The target is a bacterial DUF503 domain-containing protein.

Target sequence: MVVAVLELTLTFYAESLKDKRSVVKRVLSRARSEFNVSAAEVDELDNPGGAVVAFSSVGSDRRYLEGQIMKLEEFVDRLEIAEIVDAHRELLNL

Starting nanobody, numbered sequentially along its chain: QVQLVESGGGLVQAGGSLRLSCAASGITGRLVQMGWYRQAPGKERELVAGIIIGSGKTYYADSVKGRFTISRDNAKNTVYLQMNSLKPEDTAVYYCAANILAPKLKLYWGQGTQVTVSS

Predicted starting complex, target first:
Amino acid sequence: MVVAVLELTLTFYAESLKDKRSVVKRVLSRARSEFNVSAAEVDELDNPGGAVVAFSSVGSDRRYLEGQIMKLEEFVDRLEIAEIVDAHRELLNL
Amino acid sequence: QVQLVESGGGLVQAGGSLRLSCAASGITGRLVQMGWYRQAPGKERELVAGIIIGSGKTYYADSVKGRFTISRDNAKNTVYLQMNSLKPEDTAVYYCAANILAPKLKLYWGQGTQVTVSS
Repeated sequence: MVVAVLELTLTFYAESLKDKRSVVKRVLSRARSEFNVSAAEVDELDNPGGAVVAFSSVGSDRRYLEGQIMKLEEFVDRLEIAEIVDAHRELLNL
Repeated sequence: QVQLVESGGGLVQAGGSLRLSCAASGITGRLVQMGWYRQAPGKERELVAGIIIGSGKTYYADSVKGRFTISRDNAKNTVYLQMNSLKPEDTAVYYCAANILAPKLKLYWGQGTQVTVSS
């Protein structure tokens, strides 16, 4: 069993923490609608200009999961909702 | 230790101009975003303008579009806010903010500079 994790550090503009939550929710919603992933904001919850989001998926094929998280990162970047300033990727054999 | 120092605030008549500066020092990671927030008495702190360091993309609150310009001097880790056609409604304490990745993202604040626009 392989678990893939993609963690993205995002910057963007929001007038308030409430507006930031809306920005982050849009990113997570768009990602979940296009990819079969679990998604959440995982850090920087009180930062109005940034967020850390994470995505995970499970499967049996490491190569497929690597391709999926590469496409997911590219998809988030193409949304032009937020700028990706850091990315961490991990595949775990369990 | 990261420090953000604002300067350029003061008293100005309506229709006038001011230029704010924010110098960042003590950065041990990667500066990824800088911006200006303001807080008027009895109001919540609001974003005024920002710049993403990598792309150079800028943002302005609707209330300041066409009047304010954010710019950056890459060599000095300094951002500027040119404030033109100032209105009494622009009266506030202006705060510089910086997002720095080291190794995790963290938001830093300056101590603020007072801008007062008289009628």

All structures and binding effects described here are computed predictions, and none has been measured.

## Position 51

What does the CDR2 substitution I51L do to the starting nanobody, which serves as the first reference?

Predicted affinity is essentially unchanged. Binder residue 51 hydrogen-bonds to target Y13 through its backbone, which isoleucine and leucine can both do, so the shape of the side chain probably matters little. The reference stays as it is.

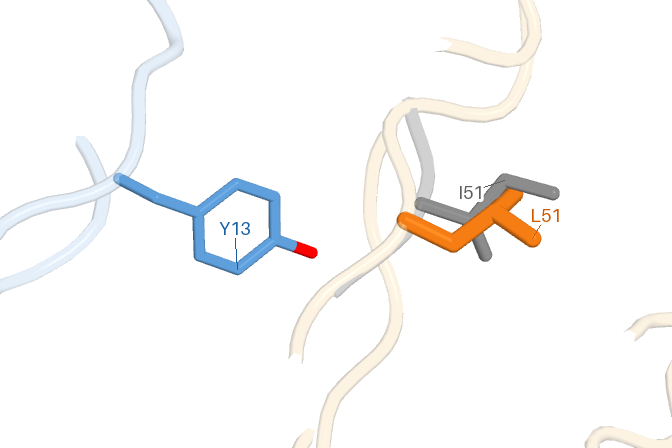
I51L beside target Y13, with the old side chain in gray, the new one in orange and the target in blue. Dashes in these pictures mark polar contacts in a single prediction; only those that persist from model to model count as bonds in the text.

## Positions 52 and 99

How does a candidate with I52T in CDR2 and N99R in CDR3 fare?

It ranks far worse. The smaller, polar threonine still touches target E83 but lets go of Y13. Arginine rests against target G49 and gives up the asparagine's hydrogen bond to N47, while binder Q33 loses its bonds to the target backbone. Either substitution could be responsible, and neither is kept.

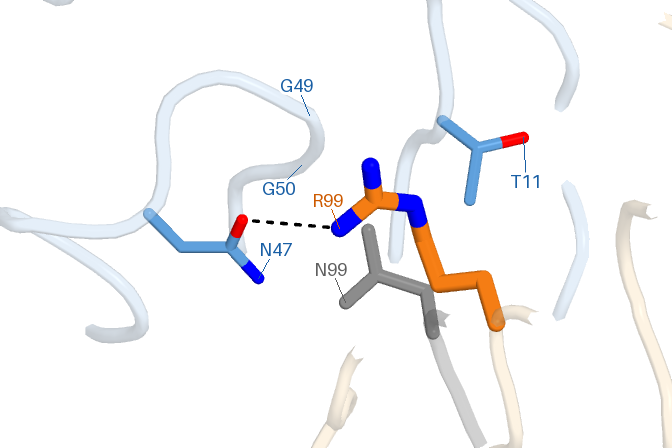
N99R with target T11, N47, G49 and G50.

## Positions 55 and 104

What happens with S55Y in CDR2 and K104H in CDR3?

The candidate ranks about level with the reference and is set aside. Tyrosine only grazes target E83, as serine does, and histidine forfeits just a faint contact with target D43. Both positions appear peripheral in this model.

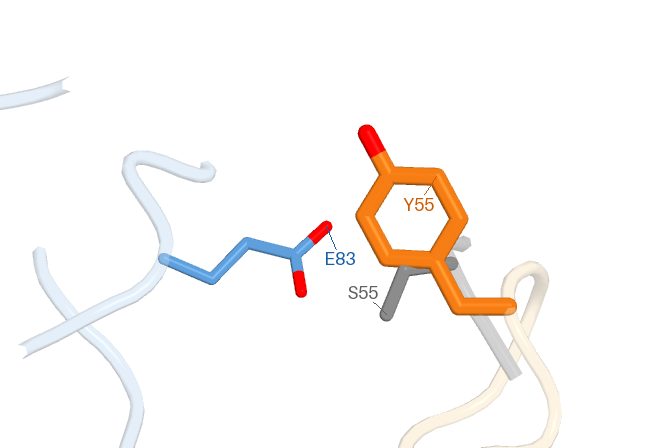
S55Y near target E83.

## Positions 33 and 57

What if valine enters both CDR1 and CDR2, as Q33V and K57V?

The pair is predicted to destabilize the complex severely. Binder Q33 hydrogen-bonds to the backbone of target F12 and G49, whereas valine, short and lacking an amide, keeps only the packing against T11. Position 57 also loses its backbone bond to target Y13. Both losses plausibly contribute, and the starting design remains the reference.

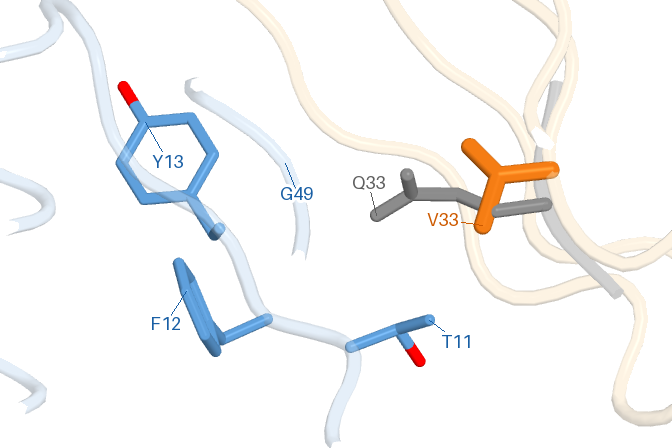
Q33V with target T11, F12, Y13 and G49.

## Positions 30 and 105

What comes of R30Y in CDR1 together with L105Y in CDR3?

Predicted binding hardly moves, so neither is carried forward. Position 30 loses its hydrogen bond to the backbone of target V85. The tyrosine at 105 stays against target T9 and exchanges E44 and G50 for packing on V85 and a hydrogen bond to T11. Gains and losses may roughly cancel.

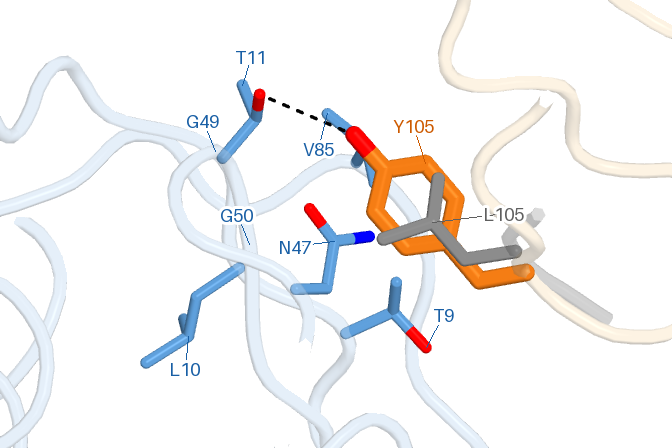
L105Y among target T9, L10, T11, N47, G49, G50 and V85.

## Positions 50 and 99

How does the binder respond to G50S in CDR2 and N99G in CDR3?

It ranks far worse, and both are dropped. The model cannot place this candidate reliably on the target, so there are no new contacts to interpret. Glycine at 99 has no amide to offer target N47, and serine at 50 adds bulk near target Y13, but these are only possible causes.

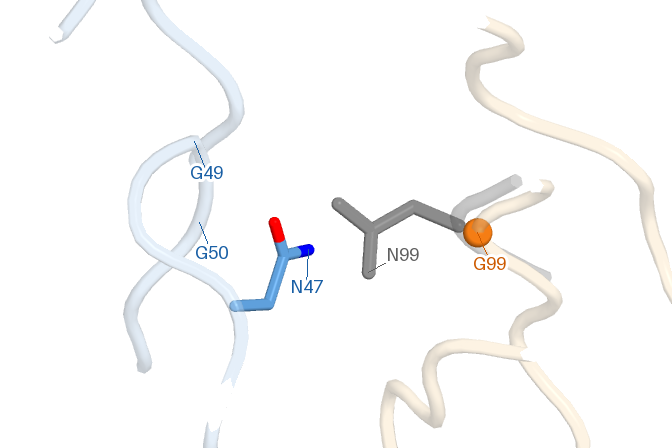
N99G with target N47, G49 and G50.

## Positions 52 and 104

What is the effect of two conservative substitutions, I52L in CDR2 and K104R in CDR3?

The candidate is predicted to bind more tightly and becomes the reference. Where lysine merely brushes target D43, arginine forms a salt bridge, its broad guanidinium group being well suited to a carboxylate. Leucine keeps target E83 and trades Y13 for T11 in this model. The salt bridge is an appealing explanation, though the leucine may share the credit.

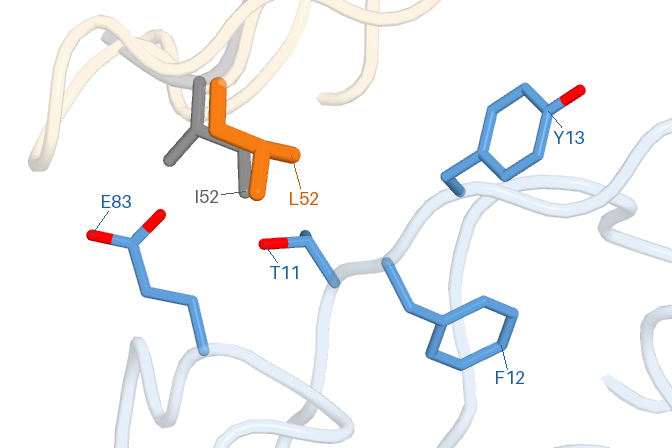
I52L with target T11, F12, Y13 and E83.

## Positions 99 and 107

Where do N99D and L107Y, both in CDR3, leave the design?

Predicted affinity is much lower, and the reference stands. Aspartate retains the hydrogen bond to target N47 but brings a negative charge to a site that holds a neutral amide. Tyrosine scarcely meets N47, while leucine lies against both it and target P48. Binder Y37 also loses P48, so the cost could come from charge, looser packing on this loop, or both.

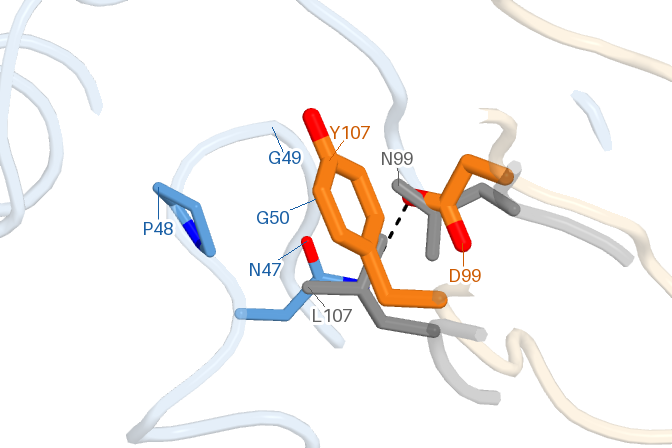
N99D and L107Y with target N47, P48, G49 and G50.

## Positions 58 and 107

What follows from T58I in CDR2 and L107V in CDR3?

Together they are predicted to stabilize the complex, and both join the reference. Isoleucine makes a glancing contact with target Y13, where threonine has no lasting partner. The shorter valine remains on target N47 but no longer reaches P48. These small shifts do not readily explain the gain.

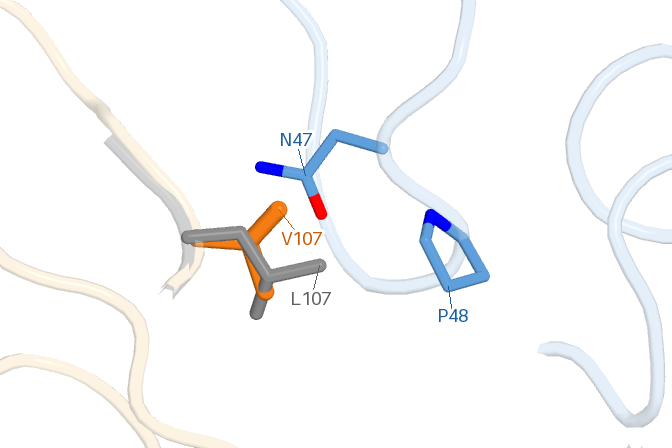
L107V beside target N47 and P48.

## Positions 101 and 107

How do the CDR3 substitutions L101D and V107P affect binding?

They are expected to hurt badly and are discarded. Binder L101 lies against target V85 and D86. Aspartate keeps the V85 contact but sets its negative charge close to that of D86, a likely source of repulsion. Proline still touches target N47, although its rigid backbone could impose a separate penalty.

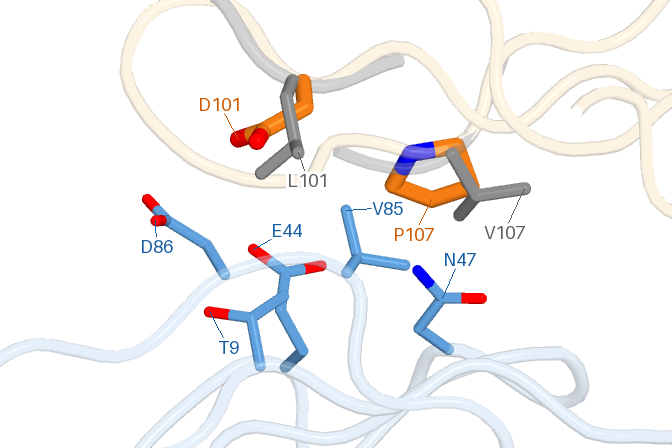
L101D and V107P with target T9, E44, N47, V85 and D86.

## Position 99

What does N99H in CDR3 do on its own?

The candidate is predicted to bind far more weakly and is not kept. Histidine preserves the hydrogen bond to target N47 and adds packing on G49, but binder Q33 loses its own packing there, and binder V32 comes away from target T11. The ring may crowd its neighbours. A bond to N47 is evidently not enough, and the site seems to favor the size and neutrality of asparagine.

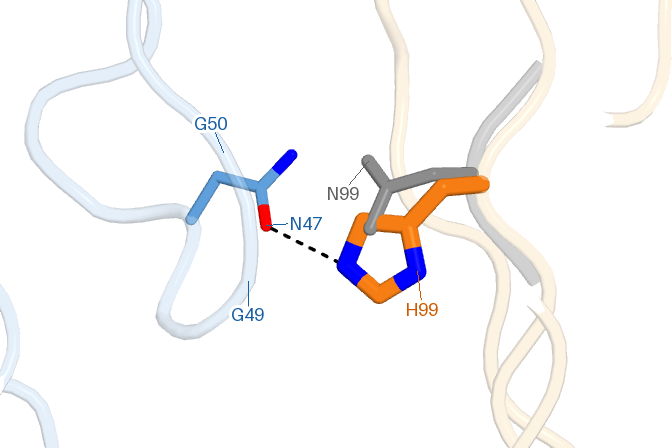
N99H with target N47, G49 and G50.

## Position 33

How does Q33Y in CDR1 compare with the reference?

It ranks worse, so glutamine stays. The slender glutamine packs on target G49 and hydrogen-bonds to the backbone of F12 and G49, while tyrosine only skims F12. A rigid ring probably cannot present its polar group in the same place, and contacts gained by binder Y59 and N99 do not appear to compensate.

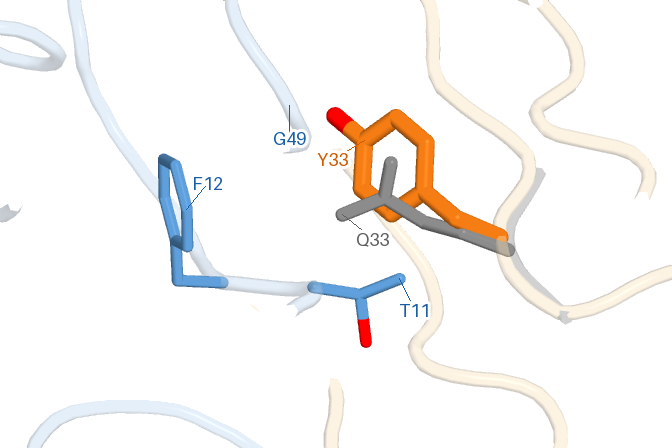
Q33Y with target T11, F12 and G49.

## Positions 52 and 58

What if L52I and I58T return CDR2 to its starting sequence?

Predicted affinity is lower, and the reference is retained. Isoleucine at 52 holds on to target Y13 but loses E83, while position 58 just brushes Y13 with either side chain. The contacts point toward position 52, where branching close to the backbone may limit reach, but this pairing cannot separate the two effects.

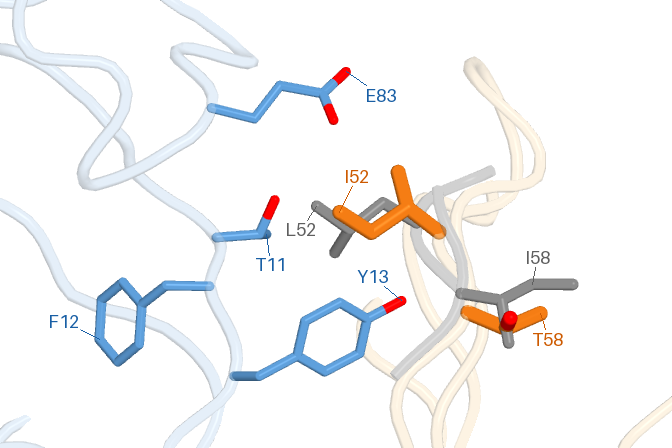
L52I and I58T with target T11, F12, Y13 and E83.

## Positions 32 and 52

What results from V32M in CDR1 combined with L52P in CDR2?

The ranking is about the same, and neither is adopted. Methionine keeps target V85 but not T11. Proline, which has no backbone NH, loses the hydrogen bond to target Y13 along with most of the packing, and binder R30 and Q33 lose their bonds to the target backbone. The contacts do not explain why so much is tolerated.

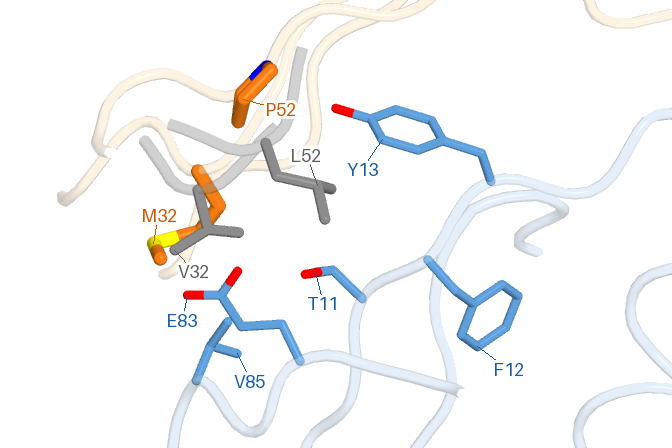
L52P and V32M with target T11, F12, Y13, E83 and V85.

## Position 52

How does L52M in CDR2 perform alone?

It is expected to help, and this candidate becomes the reference. Methionine keeps the backbone bond to target Y13 and the packing on Y13 and E83, and extends to T11 and F12. Its long, unbranched side chain probably adapts better to this junction of strands and loop. The gain comes even though binder Q33 loses its hold on target G49.

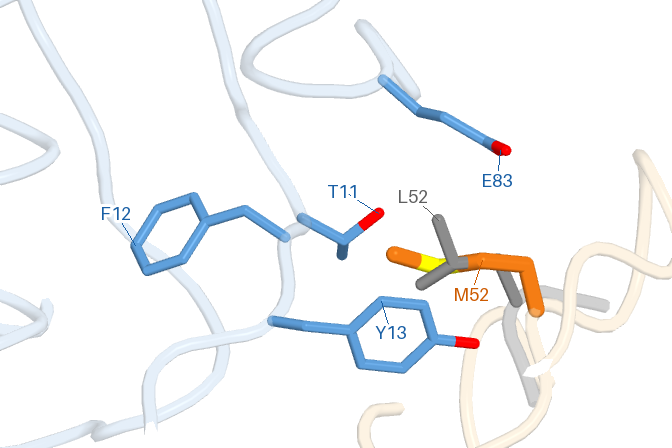
L52M with target T11, F12, Y13 and E83.

## Positions 59 and 104

What do Y59L in CDR2 and R104K in CDR3 change?

The candidate is predicted to bind more weakly and is set aside. Leucine still lies against target Y13 but lacks the hydroxyl to bond with E15. Arginine forms salt bridges with target E7 and D43, whereas lysine, despite its equal charge, only grazes D43. Each substitution removes a link to an acidic side chain, so either may matter.

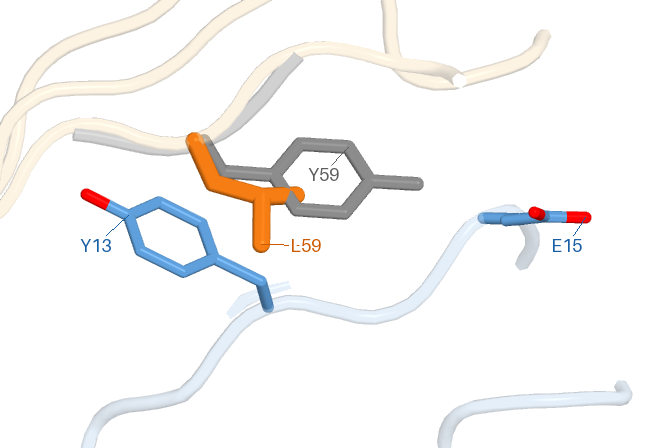
Y59L beside target Y13 and E15.

## Position 105

What happens when L105N puts a polar side chain into CDR3?

Predicted affinity is far lower, so leucine stays. It packs against target T9, E44 and G50, and the similarly sized asparagine keeps only T9. Binder L101 also slips off target V85. Since tyrosine is tolerated at 105 alongside R30Y, this patch seems to call for a substantial nonpolar surface.

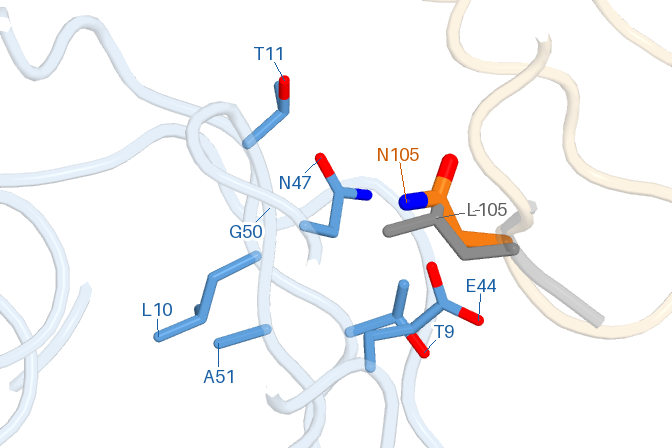
L105N among target T9, L10, T11, E44, N47, G50 and A51.

## Position 107

What does V107L, restoring the original CDR3 residue, do?

Predicted binding is much the same, and valine is retained. Leucine keeps target N47 and regains P48 with no clear benefit. This suggests that the earlier gain from T58I with L107V owes more to position 58, although residue 52 differs between the two comparisons.

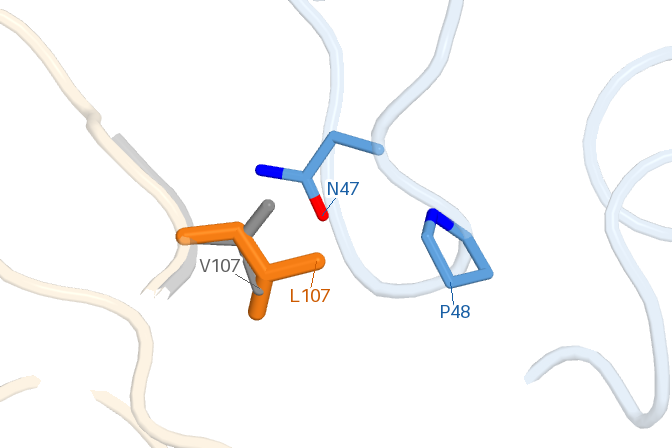
V107L beside target N47 and P48.

## The resulting design

The best design overall carries I52M, T58I, K104R and L107V. It ranks far better than the starting nanobody, and its interface is modelled with confidence.

Final sequence: QVQLVESGGGLVQAGGSLRLSCAASGITGRLVQMGWYRQAPGKERELVAGIMIGSGKIYYADSVKGRFTISRDNAKNTVYLQMNSLKPEDTAVYYCAANILAPRLKVYWGQGTQVTVSS

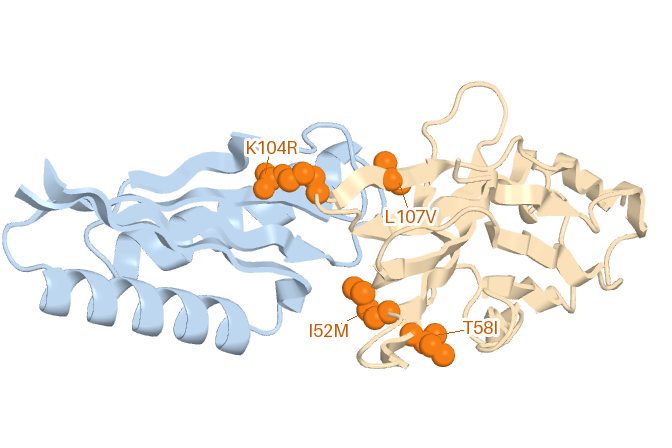
The whole final complex, with the target in pale blue, the binder in pale orange and side chains that differ from the start as orange spheres.

## What does this target want from a binder?

Around target Y13, the predictions favor backbone hydrogen bonds from binder residues 50, 51, 52 and 57, surrounded by packing from binder L47, M52 and Y59. Flexible methionine does best at 52. Tyrosine at 59 also bonds to target E15, and isoleucine appears preferable at 58 for reasons the contacts leave unclear.

Near the target loop from N47 to G50, they favor neutral amides on the binder: glutamine at 33 and asparagine at 99. Every candidate that replaces either ranks worse, and far worse whenever 99 is involved. Leucine and valine serve about equally at 107.

Along the target's strands, they favor nonpolar side chains such as leucine at binder positions 101 and 105, and arginine at 104 to pair with target E7 and D43. The changes to avoid are a negative charge beside target D86, a small polar residue at 105, and rings, charges or shortened side chains in place of the amides at 33 and 99.